Designing a minibinder against a Sphingomonas PIN domain protein

The target was a PIN domain-containing protein from Sphingomonas.

Target sequence: MNLMLDTNAVLWWFEDNPRLGKARELIKSNTGGVAVSVVSLWECVIKSKTGKLQVAIERLERELADQGFERLSITRQHLARLEALVPMHRDPFDLMIIAQAQVEGYTIVTSDARFGDYPVPVIRCG

Starting binder sequence: QEEEEEEQERAQAFLAMFRELVELLLDAESGEEAIELLEVYADAFAEVDDYGDDDDDDDDFFDDMSDEEEERFIEEFDSRFNNYIDKIKRRR

Here is the predicted structure of the unmutated complex.
């Protein structure tokens, strides 16, 4: 199973936060790839700037590499898919994650129930 | 319906703004330039966010904005973005 962690899921993984719940064992035992979108890294920078998060982006990138998680960049195909989405909520970072997962064939690990409104496989955590 | 069309227009404006940001981030010449672009977005958001009223652990950053706050955010972003672009053109 190829997994994509949303922003909160990757932070909870990094923090050993129990809110990740049963998804932690799924991620640990996964034999497929685990990816984190570059937009989650961008969201972390924004949240840090607004005082809602305290994380060093260089450390986060290093930890992702140490875990063997793919840092997924944005392609033109991802942008085309984003333009084709019918948005049902306003979070553009979430919408990009959905677009990337649709193009690449990932299952999204997220605590946000609204991801279930889109035609993409979702595993709930949190 | 008129309500559905207004909501679609706001959604399109929000996505267009984000797409512009993404395209510039993909073309950024350095990590420092990418951070400056993200700061433009964050600063516009900080201007419309009430910083200390009700801190909760909810991470629904963008979905907590009212329609009025969203419109103000777009205006603040456009203003700050244009100033940033003018600044970068003077550097280059």

All structures and outcomes described here were computed predictions, and none was tested by experiment.

The first variant changed glutamate 70 to alanine in the binder's third helix, and predicted binding went up. Glu70 had formed a salt bridge with target Arg90, which alanine only grazed. Binder Glu7 paired with Arg90 instead, so the arginine may have been better served from the first helix. This variant became the parent, the design on which further mutations were made.

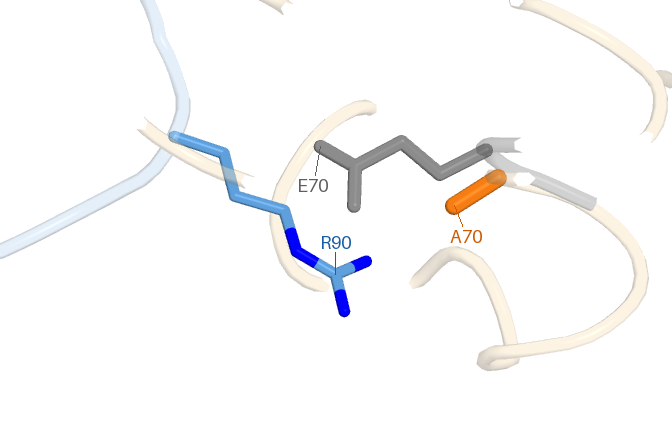
Glutamate 70 to alanine beside target Arg90, with the old side chain in gray, the new one in orange and the target in blue. Dashes in these pictures mark polar contacts in a single prediction; the text counts only contacts that most of the models share.

Binding by the variant with glutamate 39 to arginine and phenylalanine 62 to tyrosine was predicted to trail far behind the parent's. Glu39, in the second helix, had rested against target Lys49, and the loop residue Phe62 against target Arg90, Asp91, Pro92 and Phe93. Arginine beside lysine could be repulsive, but no reliable complex emerged, and neither mutation could be singled out.

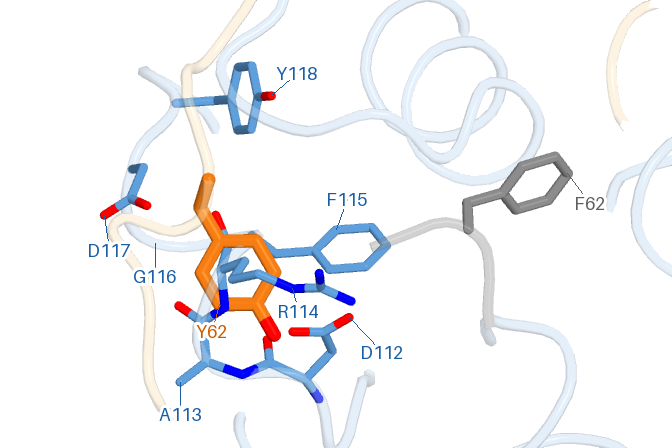
Phenylalanine 62 to tyrosine, overlaid on the parent's pose, with target residues Asp112 through Tyr118.

When phenylalanine 18 was changed to leucine, modelled binding fell sharply. From the first helix, Phe18 had reached a hydrophobic patch formed by target Leu82, Pro92, Phe93 and Met96. The variant could not be placed with confidence. Leucine is also hydrophobic, so the patch probably needed the size or flat shape of the ring.

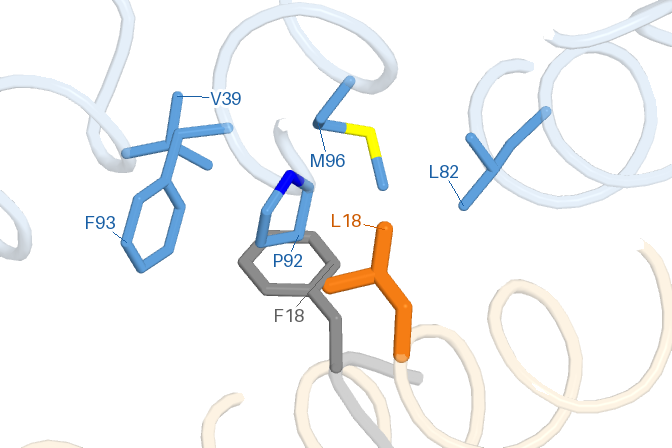
Phenylalanine 18 to leucine among target Leu82, Pro92, Phe93 and Met96.

The sequence containing phenylalanine 18 to tryptophan and aspartate 59 to tryptophan was predicted to bind far more loosely. Its position on the target was uncertain. The larger ring may have overfilled the Phe18 site, although the cost could also have come from adding bulk at loop position 59, where aspartate had only brushed target Asn8, Lys47 and Arg114.

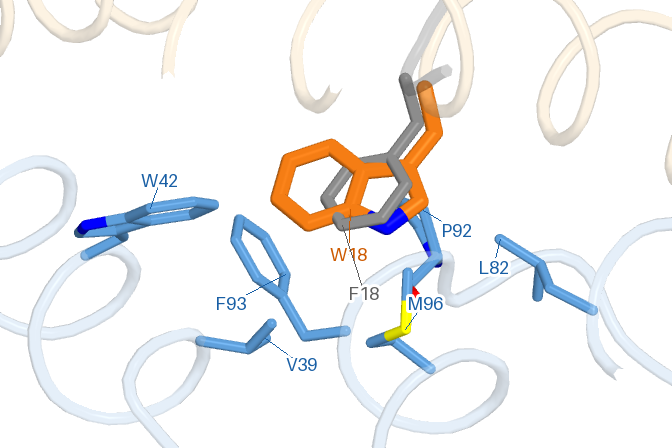
Phenylalanine 18 to tryptophan near target Trp42, Leu82, Pro92, Phe93 and Met96.

With leucine 25 to valine applied to the first helix, predicted binding stayed about flat. Both side chains lay against target Trp42, suggesting that a smaller hydrophobic group sufficed. Binder Val22 gained contact with target Leu79, while binder Leu38 lost target Ile46. The parent was retained.

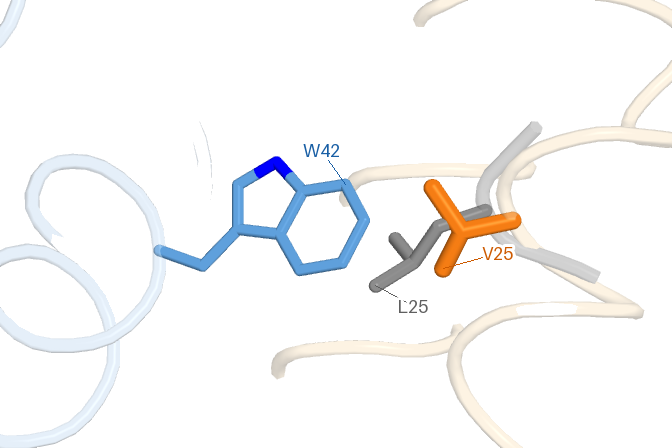
Leucine 25 to valine beside target Trp42.

Computed binding by the variant with phenylalanine 18 to aspartate and glutamate 39 to tryptophan fell far short of the parent's. No dependable arrangement was found. Burying a carboxylate in the hydrophobic patch around target Phe93 would probably be costly, but the replacement of the acid beside target Lys49 may also have mattered.

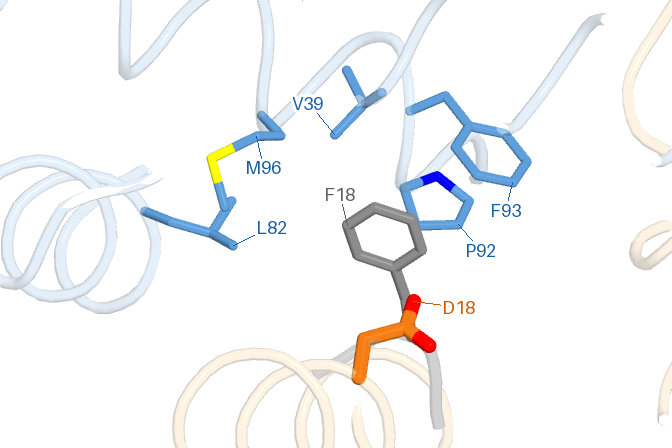
Phenylalanine 18 to aspartate among target Leu82, Pro92, Phe93 and Met96.

When alanine 16 was changed to arginine and aspartate 57 to tyrosine, predicted binding rose. Position 16, in the first helix, made no lasting target contact before or after. In the loop, Asp57 had only skimmed the target, whereas Tyr57 packed against target Leu11, Trp12, Glu15 and Leu53 and hydrogen bonded to Trp12 and Glu15. The backbones of binder Tyr57 and Asp59 also bonded to target Lys47, although binder Val22 lost target Trp42.

Tyrosine offers both a broad ring and a polar hydroxyl, which suits such a mixed surface. It was the likelier source of the gain, but it was not tested alone. Both mutations were carried forward.

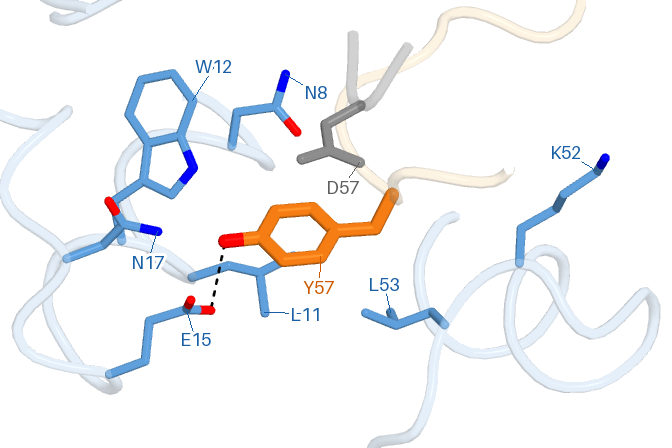
Aspartate 57 to tyrosine near target Leu11, Trp12, Glu15 and Leu53.

The sequence containing leucine 38 to arginine bound far more loosely in the prediction. Leu38, in the second helix, had nestled against target Trp42, Val45 and Ile46, and arginine kept only Trp42. Binder Glu39 also lost target Lys49, and new contacts along the first helix did not compensate. A charged group was apparently a poor match for this nonpolar surface.

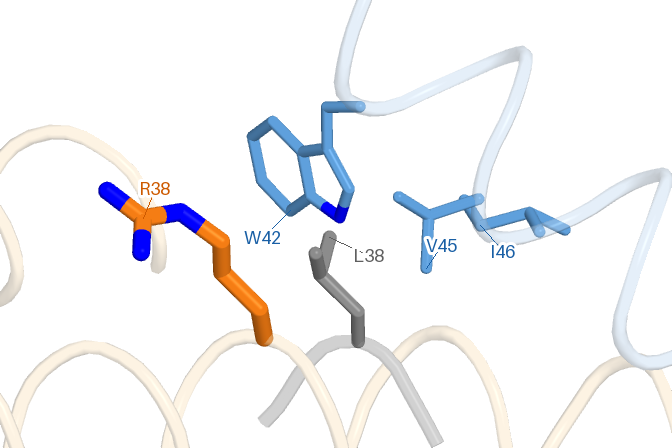
Leucine 38 to arginine beside target Trp42, Val45 and Ile46.

With phenylalanine 14 to glutamine and phenylalanine 62 to tyrosine applied together, expected binding dropped steeply. Phe14, in the first helix, had leaned on target Arg90, which glutamine scarcely reached. Tyr62 kept target Pro92 but lost the rest of its packing and the backbone hydrogen bond to Arg90. Binder Tyr57 also lost its bonds to target Trp12 and Lys47. The disturbance seemed to spread along the loop, and either mutation might have started it.

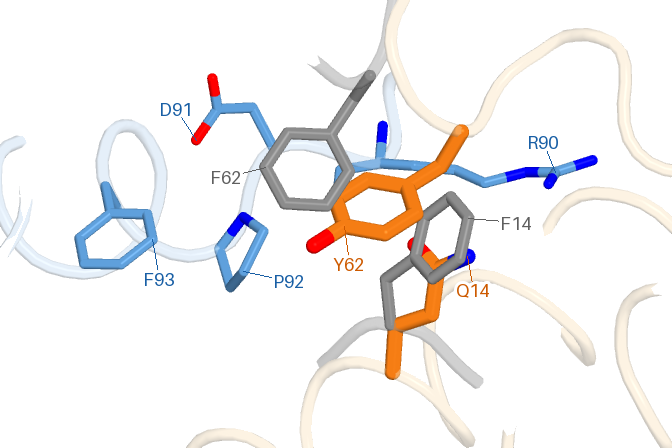
Phenylalanine 62 to tyrosine and phenylalanine 14 to glutamine with target Arg90, Asp91, Pro92 and Phe93.

Binding by the methionine 65 to glutamate variant was modelled as far weaker than the parent's. The loop backbone at Met65 had hydrogen bonded to target Arg90, while Glu65 held no consistent contact. Binder Phe18 also lost target Leu82, and binder Phe61 lost target Lys52. Glutamate has the same backbone, so the effect was presumably indirect, perhaps from extra charge reshaping an already acidic loop.

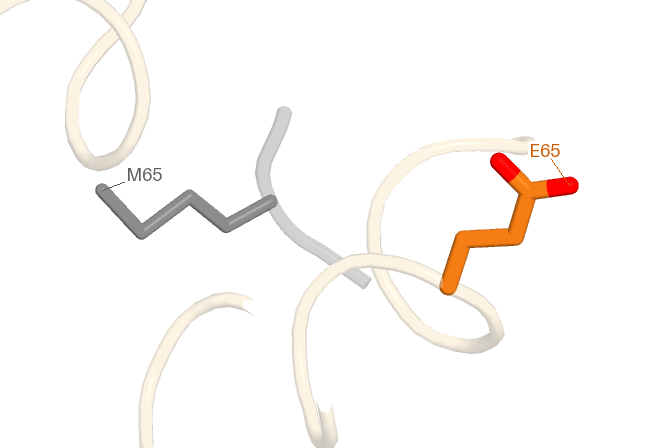
Methionine 65 to glutamate, with the parent overlaid on the variant's pose and no target residue near enough to draw.

When leucine 26 was changed to isoleucine and tyrosine 41 to glutamine, predicted binding went down greatly. Leu26 in the first helix had touched target Ile74, and Tyr41 in the second had covered target Ile46 and Phe93. The variant had no trustworthy placement. Losing the aromatic ring was the larger chemical change, though its effect was not isolated.

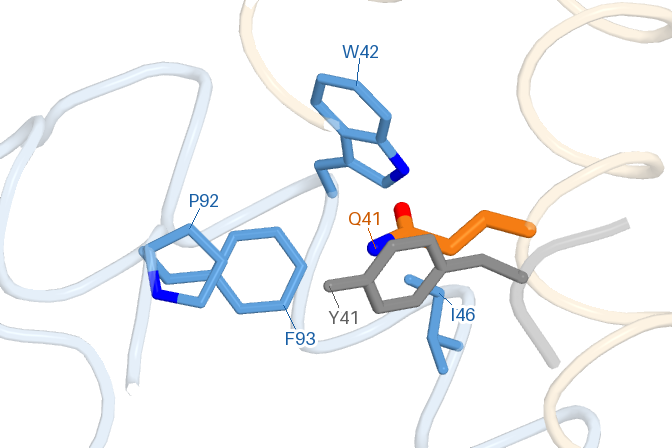
Tyrosine 41 to glutamine near target Trp42, Ile46, Pro92 and Phe93.

The sequence containing phenylalanine 18 to lysine and phenylalanine 61 to arginine was expected to bind much more loosely. Its bound arrangement was unresolved. Lysine would bring charge into the hydrophobic Phe18 site, and arginine would face target Lys47 and Lys52, where the loop's Phe61 had packed. Either mismatch could have contributed.

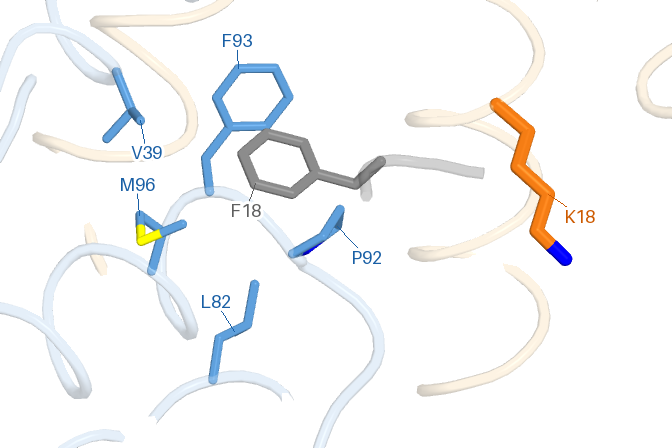
Phenylalanine 18 to lysine, overlaid on the parent's pose, with target Leu82, Pro92, Phe93 and Met96.

With glutamate 7 to aspartate and leucine 25 to phenylalanine applied to the first helix, computed binding stayed roughly level. The shorter Asp7 gave up the salt bridge to target Arg90. Phe25 stayed on target Trp42, which binder Phe18 and Leu21 now also touched. The mutations may have been individually harmless or may have offset each other, and neither was kept.

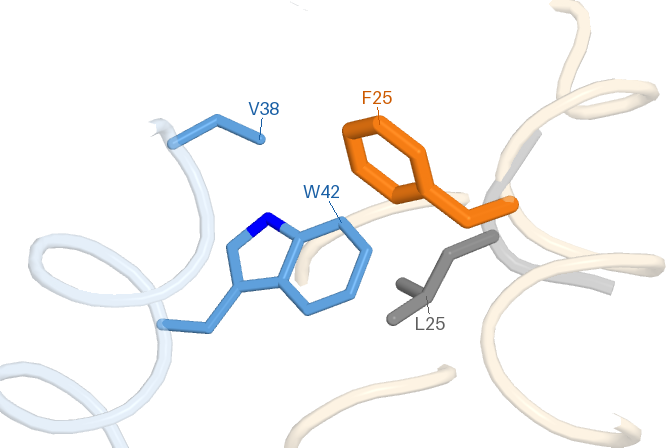
Leucine 25 to phenylalanine beside target Val38 and Trp42.

Predicted binding by the variant with leucine 25 to valine and phenylalanine 45 to proline lagged far behind the parent's. No convincing complex was obtained. Valine had been tolerated alone in an earlier parent, which pointed to the proline. Binder Phe45 had made only glancing contact with target Ile46 and Thr50, but it lay in the second helix, which proline probably distorted because it cannot donate a backbone hydrogen bond.

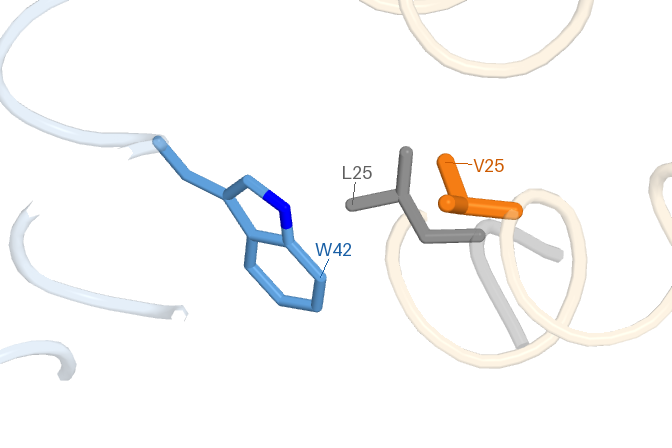
Leucine 25 to valine, overlaid on the parent's pose, beside target Trp42.

When alanine 11 was changed to arginine and aspartate 67 to asparagine, modelled binding increased. Ala11, in the first helix, had reached only target Pro87. Arg11 stretched along target Pro87, Met88, His89 and Arg90 and hydrogen bonded to the backbone of Pro87 and Met88, a role suited to its length and donor groups. In the third helix, Asn67 replaced a salt bridge to target Arg90 with a hydrogen bond. Binder Asp63 also gained contacts with His89 and Arg90. A closer fit around this target loop plausibly explained the gain, and both mutations entered the parent.

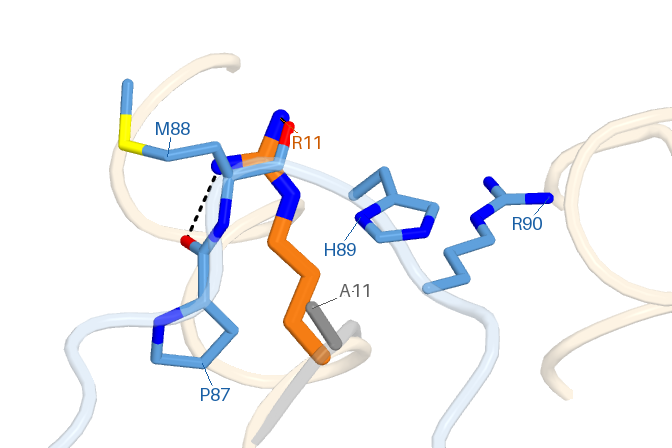
Alanine 11 to arginine alongside target Pro87, Met88, His89 and Arg90.

The sequence containing aspartate 49 to serine and phenylalanine 62 to tryptophan was predicted to bind about as tightly as the parent. Ser49, in the loop, lost a salt bridge to target Lys52. Trp62 preserved the phenylalanine's contacts and added target Glu43, while binder Arg11 lost its bond to target Pro87. Position 62 seemed to have room for a larger ring, but the parent stayed unchanged.

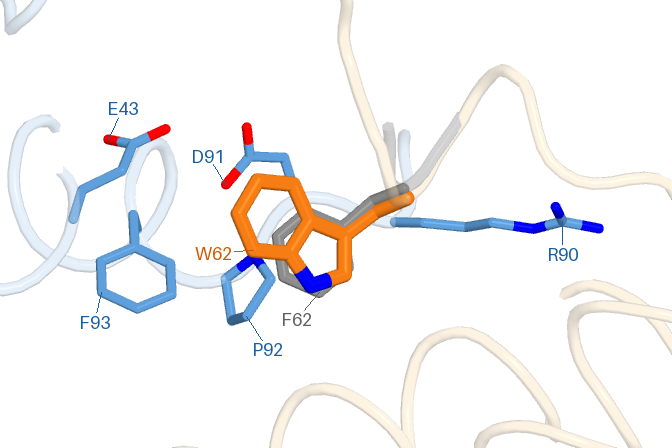
Phenylalanine 62 to tryptophan near target Glu43, Arg90, Asp91, Pro92 and Phe93.

With phenylalanine 45 to valine and phenylalanine 62 to tyrosine applied, predicted binding went up, and both mutations were kept. Binder position 45 shifted its packing from target Ile46 to Thr50. Tyr62 retained the contacts with target Arg90 through Phe93, including the backbone hydrogen bond. Binder Val22 gained target Ile74, and binder Asp59 formed a salt bridge with target Lys52.

Tyr62 had earlier appeared in two variants with much weaker predicted binding, so its partner mutations or the surrounding sequence probably made the difference. The smaller valine may have let the binder settle more closely, but the contacts did not establish this.

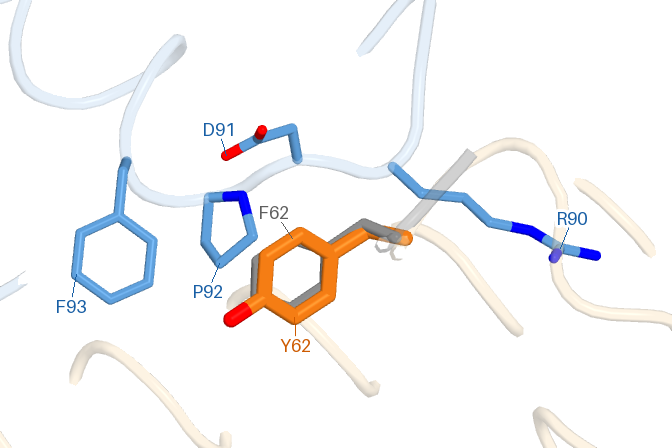
Phenylalanine 62 to tyrosine beside target Arg90, Asp91, Pro92 and Phe93.

This last variant was the best overall, with a confidently modelled interface and far better predicted binding than the starting design.

Final binder sequence: QEEEEEEQERRQAFLRMFRELVELLLDAESGEEAIELLEVYADAVAEVDDYGDDDDYDDDFYDDMSNEEAERFIEEFDSRFNNYIDKIKRRR

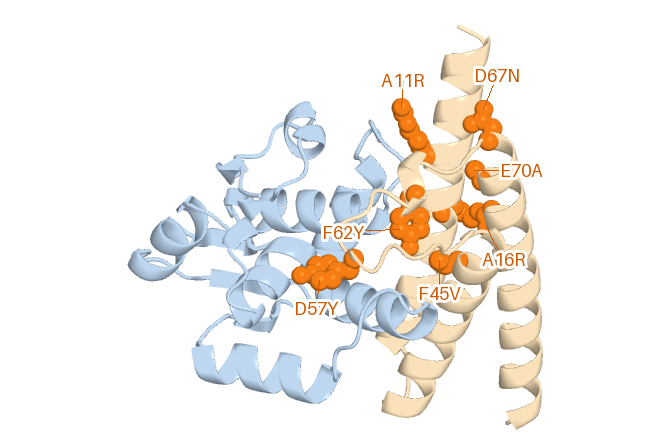
The final complex, with the target in pale blue, the binder in pale orange and side chains that differ from the start as orange spheres.

The predictions favored a hydrophobic center, with binder Phe18 on target Leu82, Pro92, Phe93 and Met96, binder Leu38 on target Trp42, Val45 and Ile46, and probably binder Tyr41 alongside. Binder position 25 accepted nonpolar side chains of several sizes, and valine was accommodated at 45. Around this center, the favored designs had Tyr57 packing and hydrogen bonding near target Trp12 and Glu15, Arg11 bonding to the target backbone at Pro87 and Met88, and an aromatic ring at 62. The binder's Phe14, Met65 and Asn67 helped surround target Arg90, while its acidic side chains met target Lys49, Lys52 and Arg114.

The predictions argued against replacing binder Phe18, even with leucine, and against arginine at 38 or glutamate at 65. With less certainty, because the mutations came in pairs, they also disfavored proline in the second helix, glutamine in place of the rings at 14 and 41, and positive charge facing the target's lysines.